Lys53 is the residue to know first on this face of the target, PTS sugar transporter subunit IIA from an unclassified Luteococcus. It sits on a strand, a long, positively charged side chain beside the greasy Leu55 and Ile60, so a binder here has to satisfy both a charge and a hydrophobic patch. The rest of the site mixes the same two characters. Val22 and Phe23 offer a hydrophobic spot on a helix, Met122 and Glu123 lie side by side in a loop, and Arg80 adds a second positive charge.

The effects below are a structural model's likely but untested predictions: structures and outcomes alike are computed, not measured.

Target sequence: MSTVQAPVAGTVRALPGVSDPVFAAEMVGSGAAVEPRPEKQQVTSPMDGTLVKVLPHAFIVHDGTAGVLVHIGINTVTLRGEGFDVLVEEKQQVTAGQPVVGWEPQVAVDHEMDTVVLVCQMETAPGAITPEGVDTEVEQGDPLFTTV

The binder is a nanobody, numbered here sequentially along its chain rather than by an antibody scheme. In the starting design, CDR1 reaches Lys53 through backbone hydrogen bonds from Ser29 and Leu31, while Trp32 lies over Lys53, Leu55 and Ile60. In CDR2, Val54 covers Val52 and Lys53, Met52 and Leu55 meet Met122, and Ser57 hydrogen-bonds to Glu123. In CDR3, Thr103 rests on Val22 and Phe23. Arg27 sits near Arg80, a pairing of like charges.

Starting design, the first baseline: QVQLVESGGGLVQAGGSLRLSCAASGRTSSLWYMGWFRQAPGKEREFVAAIMTVLGSTYYADSVKGRFTISRDNAKNTVYLQMNSLKPEDTAVYYCAASDSVTAIIRGVGGYDYWGQGTQVTVSS

The two are predicted to dock like this:
Amino acid sequence: MSTVQAPVAGTVRALPGVSDPVFAAEMVGSGAAVEPRPEKQQVTSPMDGTLVKVLPHAFIVHDGTAGVLVHIGINTVTLRGEGFDVLVEEKQQVTAGQPVVGWEPQVAVDHEMDTVVLVCQMETAPGAITPEGVDTEVEQGDPLFTTV
Amino acid sequence: QVQLVESGGGLVQAGGSLRLSCAASGRTSSLWYMGWFRQAPGKEREFVAAIMTVLGSTYYADSVKGRFTISRDNAKNTVYLQMNSLKPEDTAVYYCAASDSVTAIIRGVGGYDYWGQGTQVTVSS
């Protein structure tokens, strides 16, 4: 089991309330969401591990047992990298809190996209994870949940 | 910006085996899922199998479980469908499909953004 840390500062939300129905139904995996602050920032790795997938808008870190997806915004794949600056290489080892992607949330806002950051342990059943501190503020690096 | 090319179709006797290949090119690093659908004459395109490109999880239609195996060669961006114990009911055009959406509805046609041209599989009795 690993502690999953907030990859951005902001307001913690439960997944069922997010605007994408697949994430809301936890069909990608159980976890949490963070409504981020609006300024340019770096999105960090939520745990130690290997970056098994890295895209401008999403990455997966895998600790040998659990894969955790960080998905930056909703529908942001359609931005094709605009507003994102990848700071790492795929298959790189990372530690919790290490910057992964530079991010300008205003680009998503200009396209009327939701900026919420989804943090899901992949291949988990809906309800498997109870996130810490729903509807409260977190700083980057604060605990969100523990992997199952 | 992803192109998919199927190969390996053909005519085979019932009980036989066939291996389909699908080579992906273009922006393949964006793909989350690759899979196979099939369409028999007069029927709708139906899900056969899929694989998650990173974590390797596999998904199968009930009608093919235990007989078909999907696999992937990471180095070549190629997925394979090994089809064993073939039945006349498996006769169809087989289509390779891929999605660049992690939220794809894996078992549905609408979950996939990219499609190959199809390869015919004919299983004679």

## p.Thr103Ile

This variant changes one CDR3 residue, swapping a small polar side chain for a larger, purely hydrophobic one. It is predicted to destabilize the complex strongly, and the baseline stays as it is. Thr103 sits against the target's Val22 and Phe23, and Ile103 touches the same two residues, so the contacts do not explain the loss. One possible reason is size: the spot may have little room for a bulkier side chain.

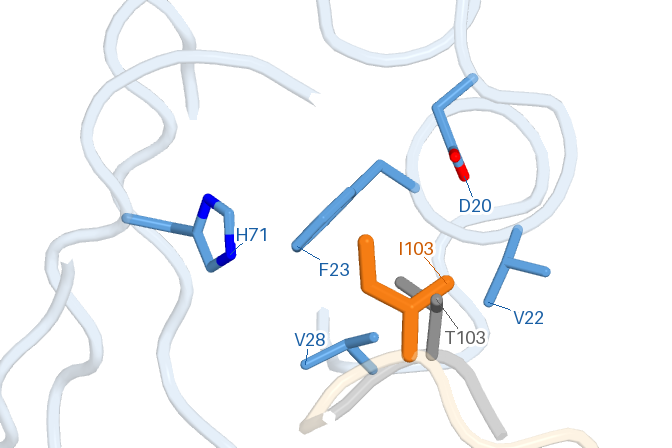
Close-up of p.Thr103Ile near the target's Asp20, Val22, Phe23, Val28 and His71, with the old side chain in gray, the new one in orange and target residues in blue. Each close-up shows one of several predicted models, with close polar atoms joined by dashes; the description keeps to bonds found in a majority of the models.

## p.Ser29Thr with p.Thr103Tyr

One mutation adds a methyl group in CDR1, and the other puts a large aromatic ring in CDR3. Together they make a much poorer predicted binder, so neither is kept. In the baseline, the backbone of Ser29 hydrogen-bonds to Lys53 and Thr103 covers Val22 and Phe23. The model cannot place either new side chain with confidence, which leaves the cause open. The pair also cannot show which mutation does the harm.

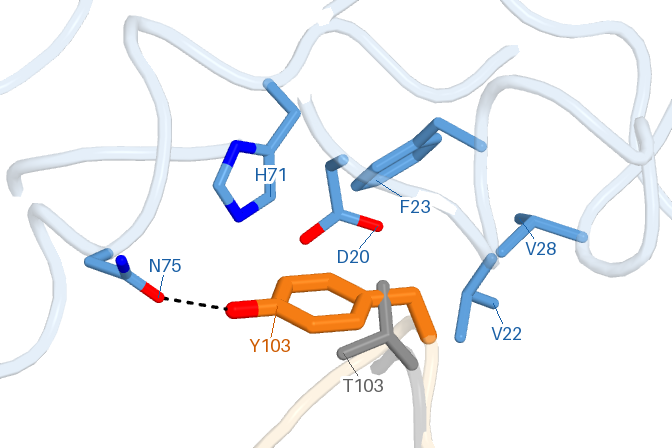
Close-up of p.Thr103Tyr near the target's Asp20, Val22, Phe23, Val28, His71 and Asn75.

## p.Trp32Phe with p.Thr103Tyr

Here a smaller aromatic ring replaces Trp32 in CDR1, again alongside tyrosine at position 103. A large predicted loss follows, and the baseline is unchanged. Trp32 normally spreads over Lys53, Leu55 and Ile60, with Thr103 on Val22 and Phe23. Neither replacement settles into a reliable position in the model, so there are no new contacts to interpret. The loss belongs to the pair, not to the phenylalanine alone.

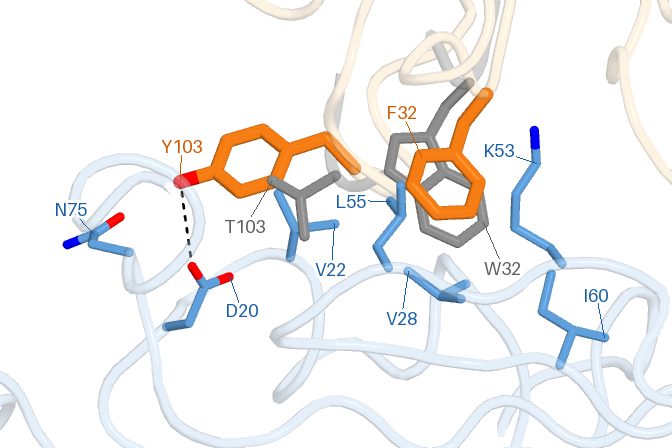
Close-up of p.Trp32Phe and p.Thr103Tyr near the target's Asp20, Val22, Val28, Lys53, Leu55, Ile60 and Asn75.

## p.Leu31Trp with p.Thr103Met

Both mutations bring in larger hydrophobic side chains, one in CDR1 and one in CDR3. The variant is expected to hurt binding badly and is set aside. Trp31 keeps the hydrogen bond to Lys53, as it can, because the backbone makes that bond. Met103 keeps Phe23 but gives up Val22, reaching Asp20, His71 and Ile74 instead. More neighbors do not mean a better fit here. The added bulk may be poorly accommodated, though the pair does not reveal at which position.

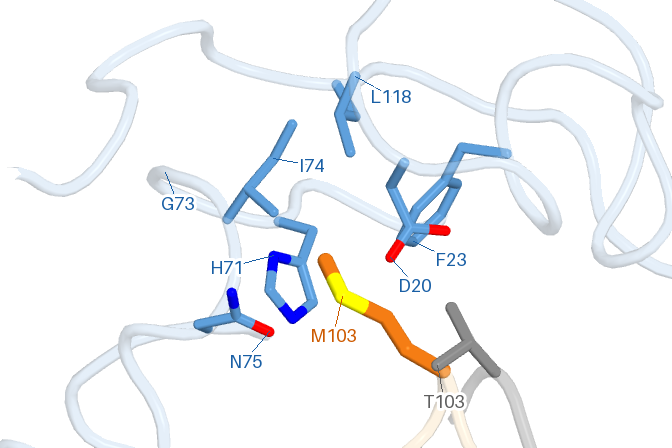
Close-up of p.Thr103Met near the target's Asp20, Phe23, His71, Gly73, Ile74, Asn75 and Leu118.

## p.Trp32Gln

This single mutation replaces the CDR1 tryptophan with a flexible, polar, uncharged side chain. It is predicted to destabilize the complex strongly, so Trp32 remains. The baseline tryptophan covers Lys53, Leu55 and Ile60, whereas Gln32 has no dependable placement in the model. The likely reason is the loss of a broad aromatic surface, which suits both the hydrophobic residues and the long side chain of Lys53.

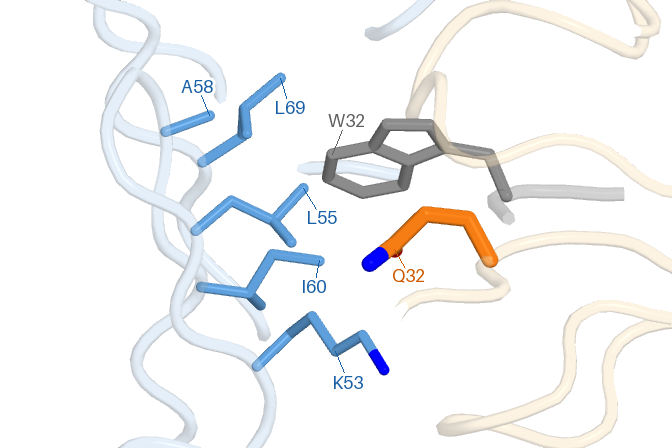
Close-up of p.Trp32Gln near the target's Lys53, Leu55, Ala58, Ile60 and Leu69.

## p.Asp100Gly

In CDR3, this mutation removes a negatively charged side chain altogether. The predicted effect is neutral, and the baseline keeps Asp100. In the starting design, Asp100 only grazes Val77 on the target, and Gly100 does much the same. That slight contact probably explains why so little changes: the side chain is doing hardly any work to begin with.

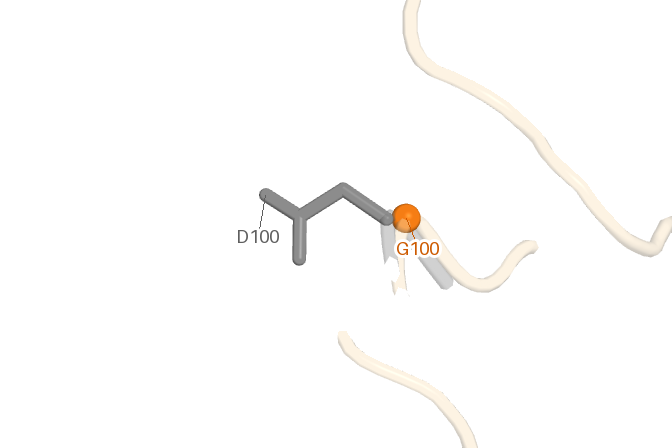
Close-up of p.Asp100Gly, with no target residue close enough to be drawn.

## p.Ser30Trp with p.Val54Glu

This variant puts a large aromatic residue in CDR1 and a negative charge in CDR2. It is a better predicted binder, and both mutations join the baseline. Ser30 has only a marginal contact with Leu55, while Trp30 spreads across Leu55, Pro56, His57, Val77 and Arg80. Val54 sits on Val52 and Lys53, while Glu54 stays on Lys53 and forms salt bridges with Lys53 and Lys91, despite lying near the like-charged Glu90. In CDR3, Val102 now meets Phe23, and Ile106 meets Val22 and Met27. New aromatic surface and favorable charge both plausibly contribute, but this pair cannot divide the gain between them.

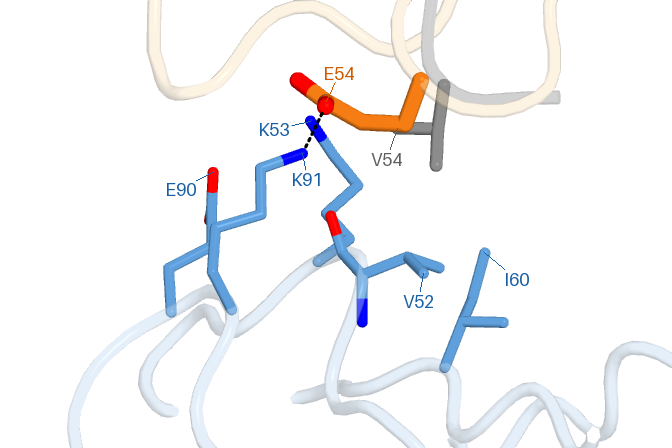
Close-up of p.Val54Glu near the target's Val52, Lys53, Ile60, Glu90 and Lys91.

## p.Ser29Leu with p.Ser57Asp

Tested on the new baseline, this pair makes position 29 hydrophobic and position 57 negatively charged. It brings a large predicted loss, and both serines stay. The backbone hydrogen bond from residue 29 to Lys53 disappears, with Leu29 only brushing Lys53 and Leu55. Ser57 gives up its hydrogen bond to Glu123, and Asp57 now faces that glutamate with the same charge. Repulsion there is a reasonable suspect, but the two mutations are not separated. A new hydrogen bond from Thr53 to Lys53 does not make up the difference.

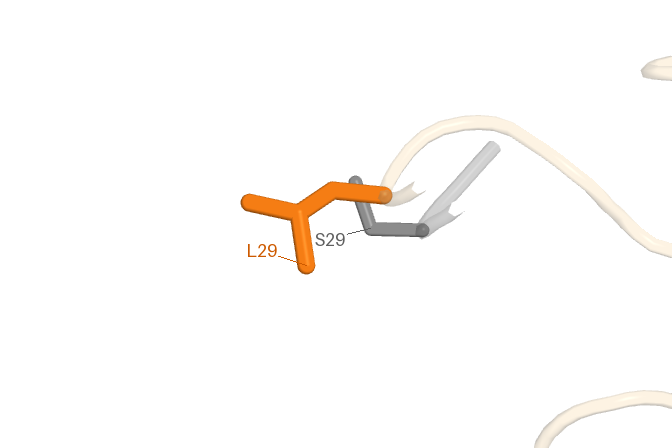
Close-up of p.Ser29Leu, with no target residue close enough to be drawn.

## p.Asp100His

This mutation exchanges the CDR3 aspartate for an aromatic side chain that can carry a positive charge. The variant is a poorer predicted binder, and Asp100 is retained. In the current baseline, Asp100 forms a salt bridge with Arg80, while His100 rests on Val77 instead. Glu54 also loses its salt bridge with Lys53, and Trp30 loses His57. A side chain that can turn positive is probably unwelcome beside Arg80.

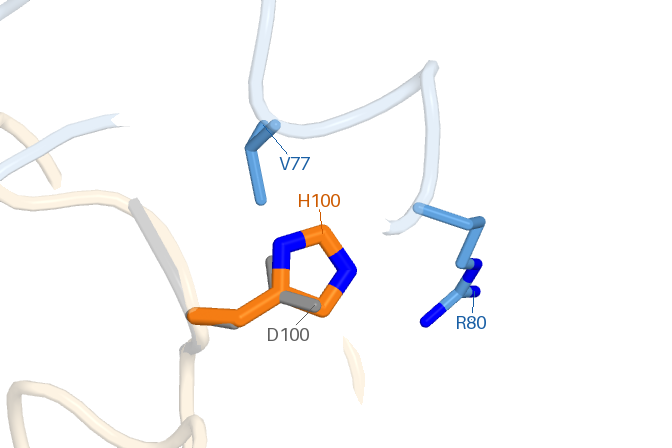
Close-up of p.Asp100His near the target's Val77 and Arg80.

## p.Thr103Tyr with p.Ile106Ala

Both mutations fall in CDR3: one adds an aromatic ring, and the other trims a hydrophobic side chain. Together they are expected to hurt binding, and the baseline does not change. Tyr103 still covers Val22 and Phe23 and gains a hydrogen bond to Asn75, while Ala106 still touches Val22 and Met27. The listed contacts therefore do not account for the loss, apart from Val102 letting go of Leu69. The smaller Ala106 may fill its hydrophobic spot less well, but its effect is not isolated.

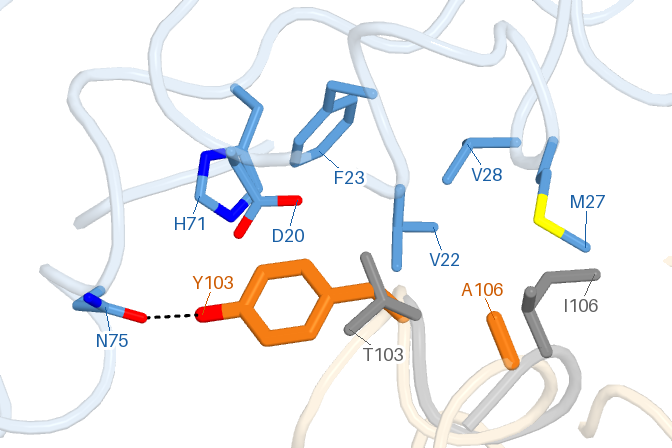
Close-up of p.Thr103Tyr and p.Ile106Ala near the target's Asp20, Val22, Phe23, Met27, Val28, His71 and Asn75.

## p.Leu55Tyr

This CDR2 mutation replaces an aliphatic side chain with a larger aromatic one that also carries a hydroxyl. It is predicted to stabilize the complex, and Tyr55 enters the baseline. Leu55 of the binder touches only Met122, whereas Tyr55 meets Val52, Ile60, His62, Gly67, Met122 and Glu123. Its larger, partly polar ring seems well matched to this mixed surface. The gain holds even though Glu54 no longer forms a salt bridge with Lys53. Thr53 hydrogen-bonds to that lysine instead.

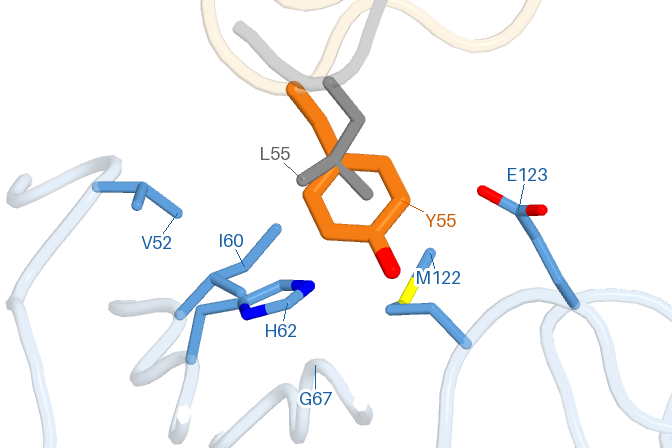
Close-up of p.Leu55Tyr near the target's Val52, Ile60, His62, Gly67, Met122 and Glu123.

## p.Tyr55Asp

The same position now receives a short, negatively charged side chain. This is predicted to destabilize the complex strongly, and Tyr55 stays. The tyrosine's contacts run from Val52 and Ile60 to Met122 and Glu123, but the model gives Asp55 no trustworthy position. A likely reason is that a small acid cannot replace the ring's hydrophobic surface.

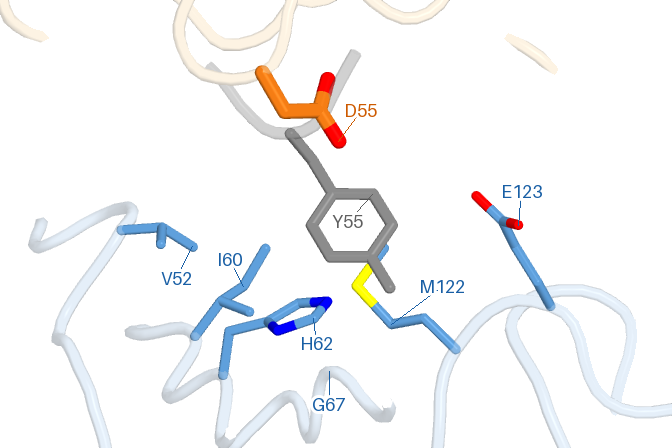
Close-up of p.Tyr55Asp near the target's Val52, Ile60, His62, Gly67, Met122 and Glu123.

## p.Asp100Tyr with p.Tyr114Trp

This pair puts an aromatic ring at position 100 and enlarges another at position 114, both in CDR3. The complex is predicted to be about as stable as before, so the baseline stands. Asp100 gives up its salt bridge with Arg80 and its contact with Val77, while Tyr100 lies against Arg80. That aromatic contact may offset the lost charge pairing. Residue 114 has little to do with the target either way: Tyr114 just grazes Arg80, and Trp114 has no lasting contact.

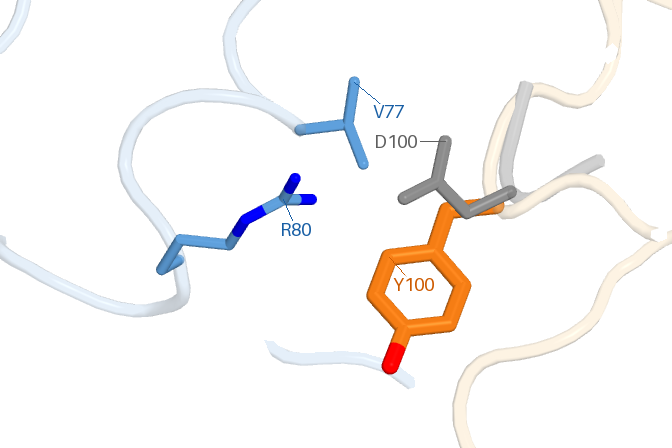
Close-up of p.Asp100Tyr near the target's Val77 and Arg80.

## p.Val102Trp

Here a compact CDR3 side chain gives way to the largest one available. A large predicted loss results, and Val102 is kept. On paper the contacts improve: Val102 meets only Phe23, whereas Trp102 reaches Phe23, Val28, Leu69 and Met122. Trp30 loses His57, which seems too small a change to explain the outcome. The tryptophan may simply be too bulky for this part of the interface.

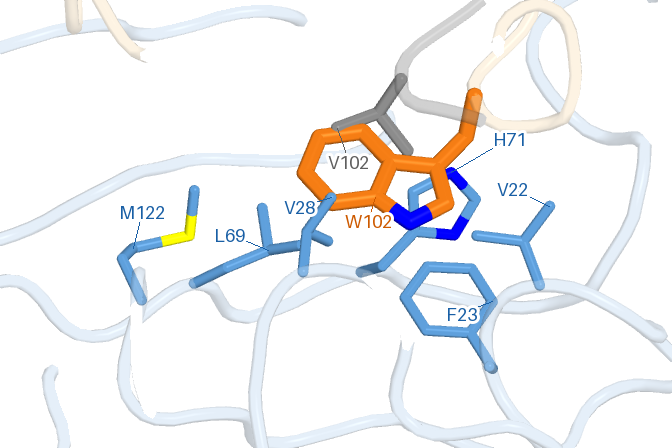
Close-up of p.Val102Trp near the target's Val22, Phe23, Val28, Leu69, His71 and Met122.

## p.Glu54Val

This mutation returns position 54 to its original valine, with Trp30 and Tyr55 still in place. The variant is a poorer predicted binder, so Glu54 remains. Both side chains lie against Lys53, but only glutamate brings a negative charge to a region containing Lys53 and Lys91. That charge is the probable advantage, even with Glu90 close by. With valine, Thr53 also loses its hydrogen bond to Lys53, and Tyr55 loses Ile60.

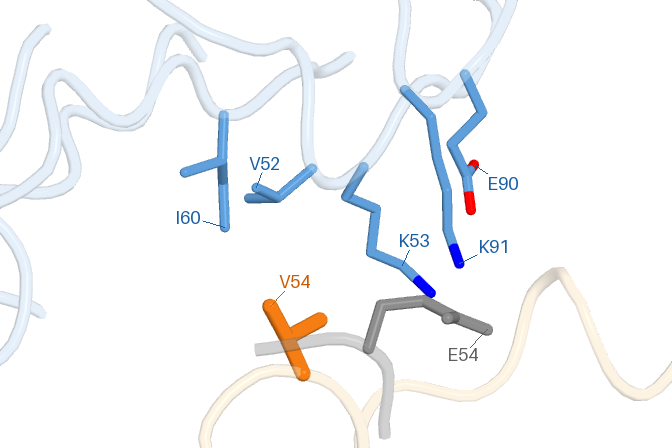
Close-up of p.Glu54Val near the target's Val52, Lys53, Ile60, Glu90 and Lys91.

## p.Leu31Tyr with p.Thr103Met

One mutation places an aromatic residue in CDR1, and the other a long hydrophobic one in CDR3. The pair is expected to hurt binding severely, and neither mutation is adopted. Tyr31 keeps the backbone hydrogen bond to Lys53, and Met103 holds Val22 and Phe23 while adding Asp20. Arg107 even gains a salt bridge with Asp20. Against that, Trp30 loses His57, Val77 and Arg80. Crowding from the larger side chains could be responsible, but the pair does not show which one matters.

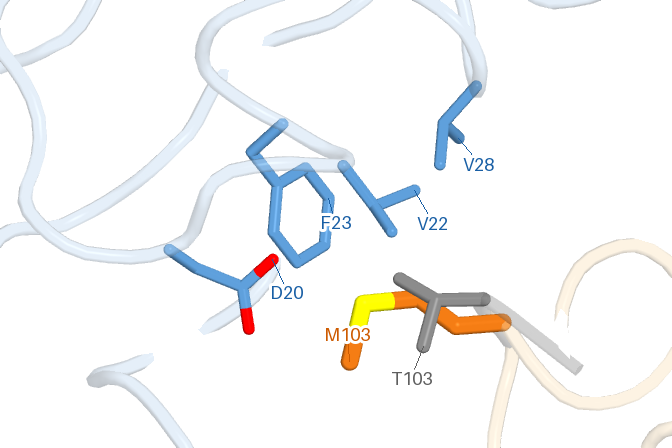
Close-up of p.Thr103Met near the target's Asp20, Val22, Phe23 and Val28.

## The resulting design

The best predicted binder is the starting design with p.Ser30Trp, p.Val54Glu and p.Leu55Tyr. It is a better predicted binder than the start, and the model is confident in its interface.

Final design: QVQLVESGGGLVQAGGSLRLSCAASGRTSWLWYMGWFRQAPGKEREFVAAIMTEYGSTYYADSVKGRFTISRDNAKNTVYLQMNSLKPEDTAVYYCAASDSVTAIIRGVGGYDYWGQGTQVTVSS

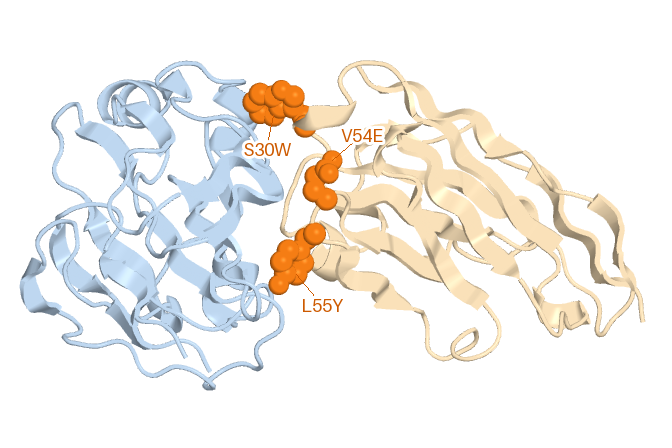
The whole final complex, with the target in pale blue, the binder in pale orange and the side chains that differ from the start as orange spheres.

## What this target wants from a binder

The predictions favor a broad aromatic surface from CDR1 and CDR2, with a negative charge set among the target's lysines. Trp32 is the clearest anchor: glutamine alone costs a great deal, and phenylalanine fails too, though only in a pair. Position 55 favors tyrosine, which does better than leucine and far better than aspartate. Position 54 favors glutamate over valine near Lys53 and Lys91, as the reversal shows in isolation. Trp30 makes wide contacts, but its own contribution is never separated from that of Glu54.

CDR3 calls for restraint. Position 103 favors the small, polar threonine: isoleucine fails alone, and tyrosine and methionine fail in every pair tried. Position 102 favors compact valine over tryptophan. Ile106 is worth keeping, though the evidence against alanine comes only from a pair. Position 100 is tolerant: glycine alone is neutral, as is tyrosine in a pair, but histidine beside Arg80 is best avoided.

Around Lys53 and Glu123, the cautious choice is to keep Ser29, Leu31 and Ser57. Their replacements appear only in losing pairs, so the blame is unsettled, but a new acid facing Glu123 is a poor bet on charge alone. The broader lesson is that contact count is a weak guide here. Several bulky side chains touch more of the target and are still predicted to bind worse, so fit and charge deserve more weight than reach.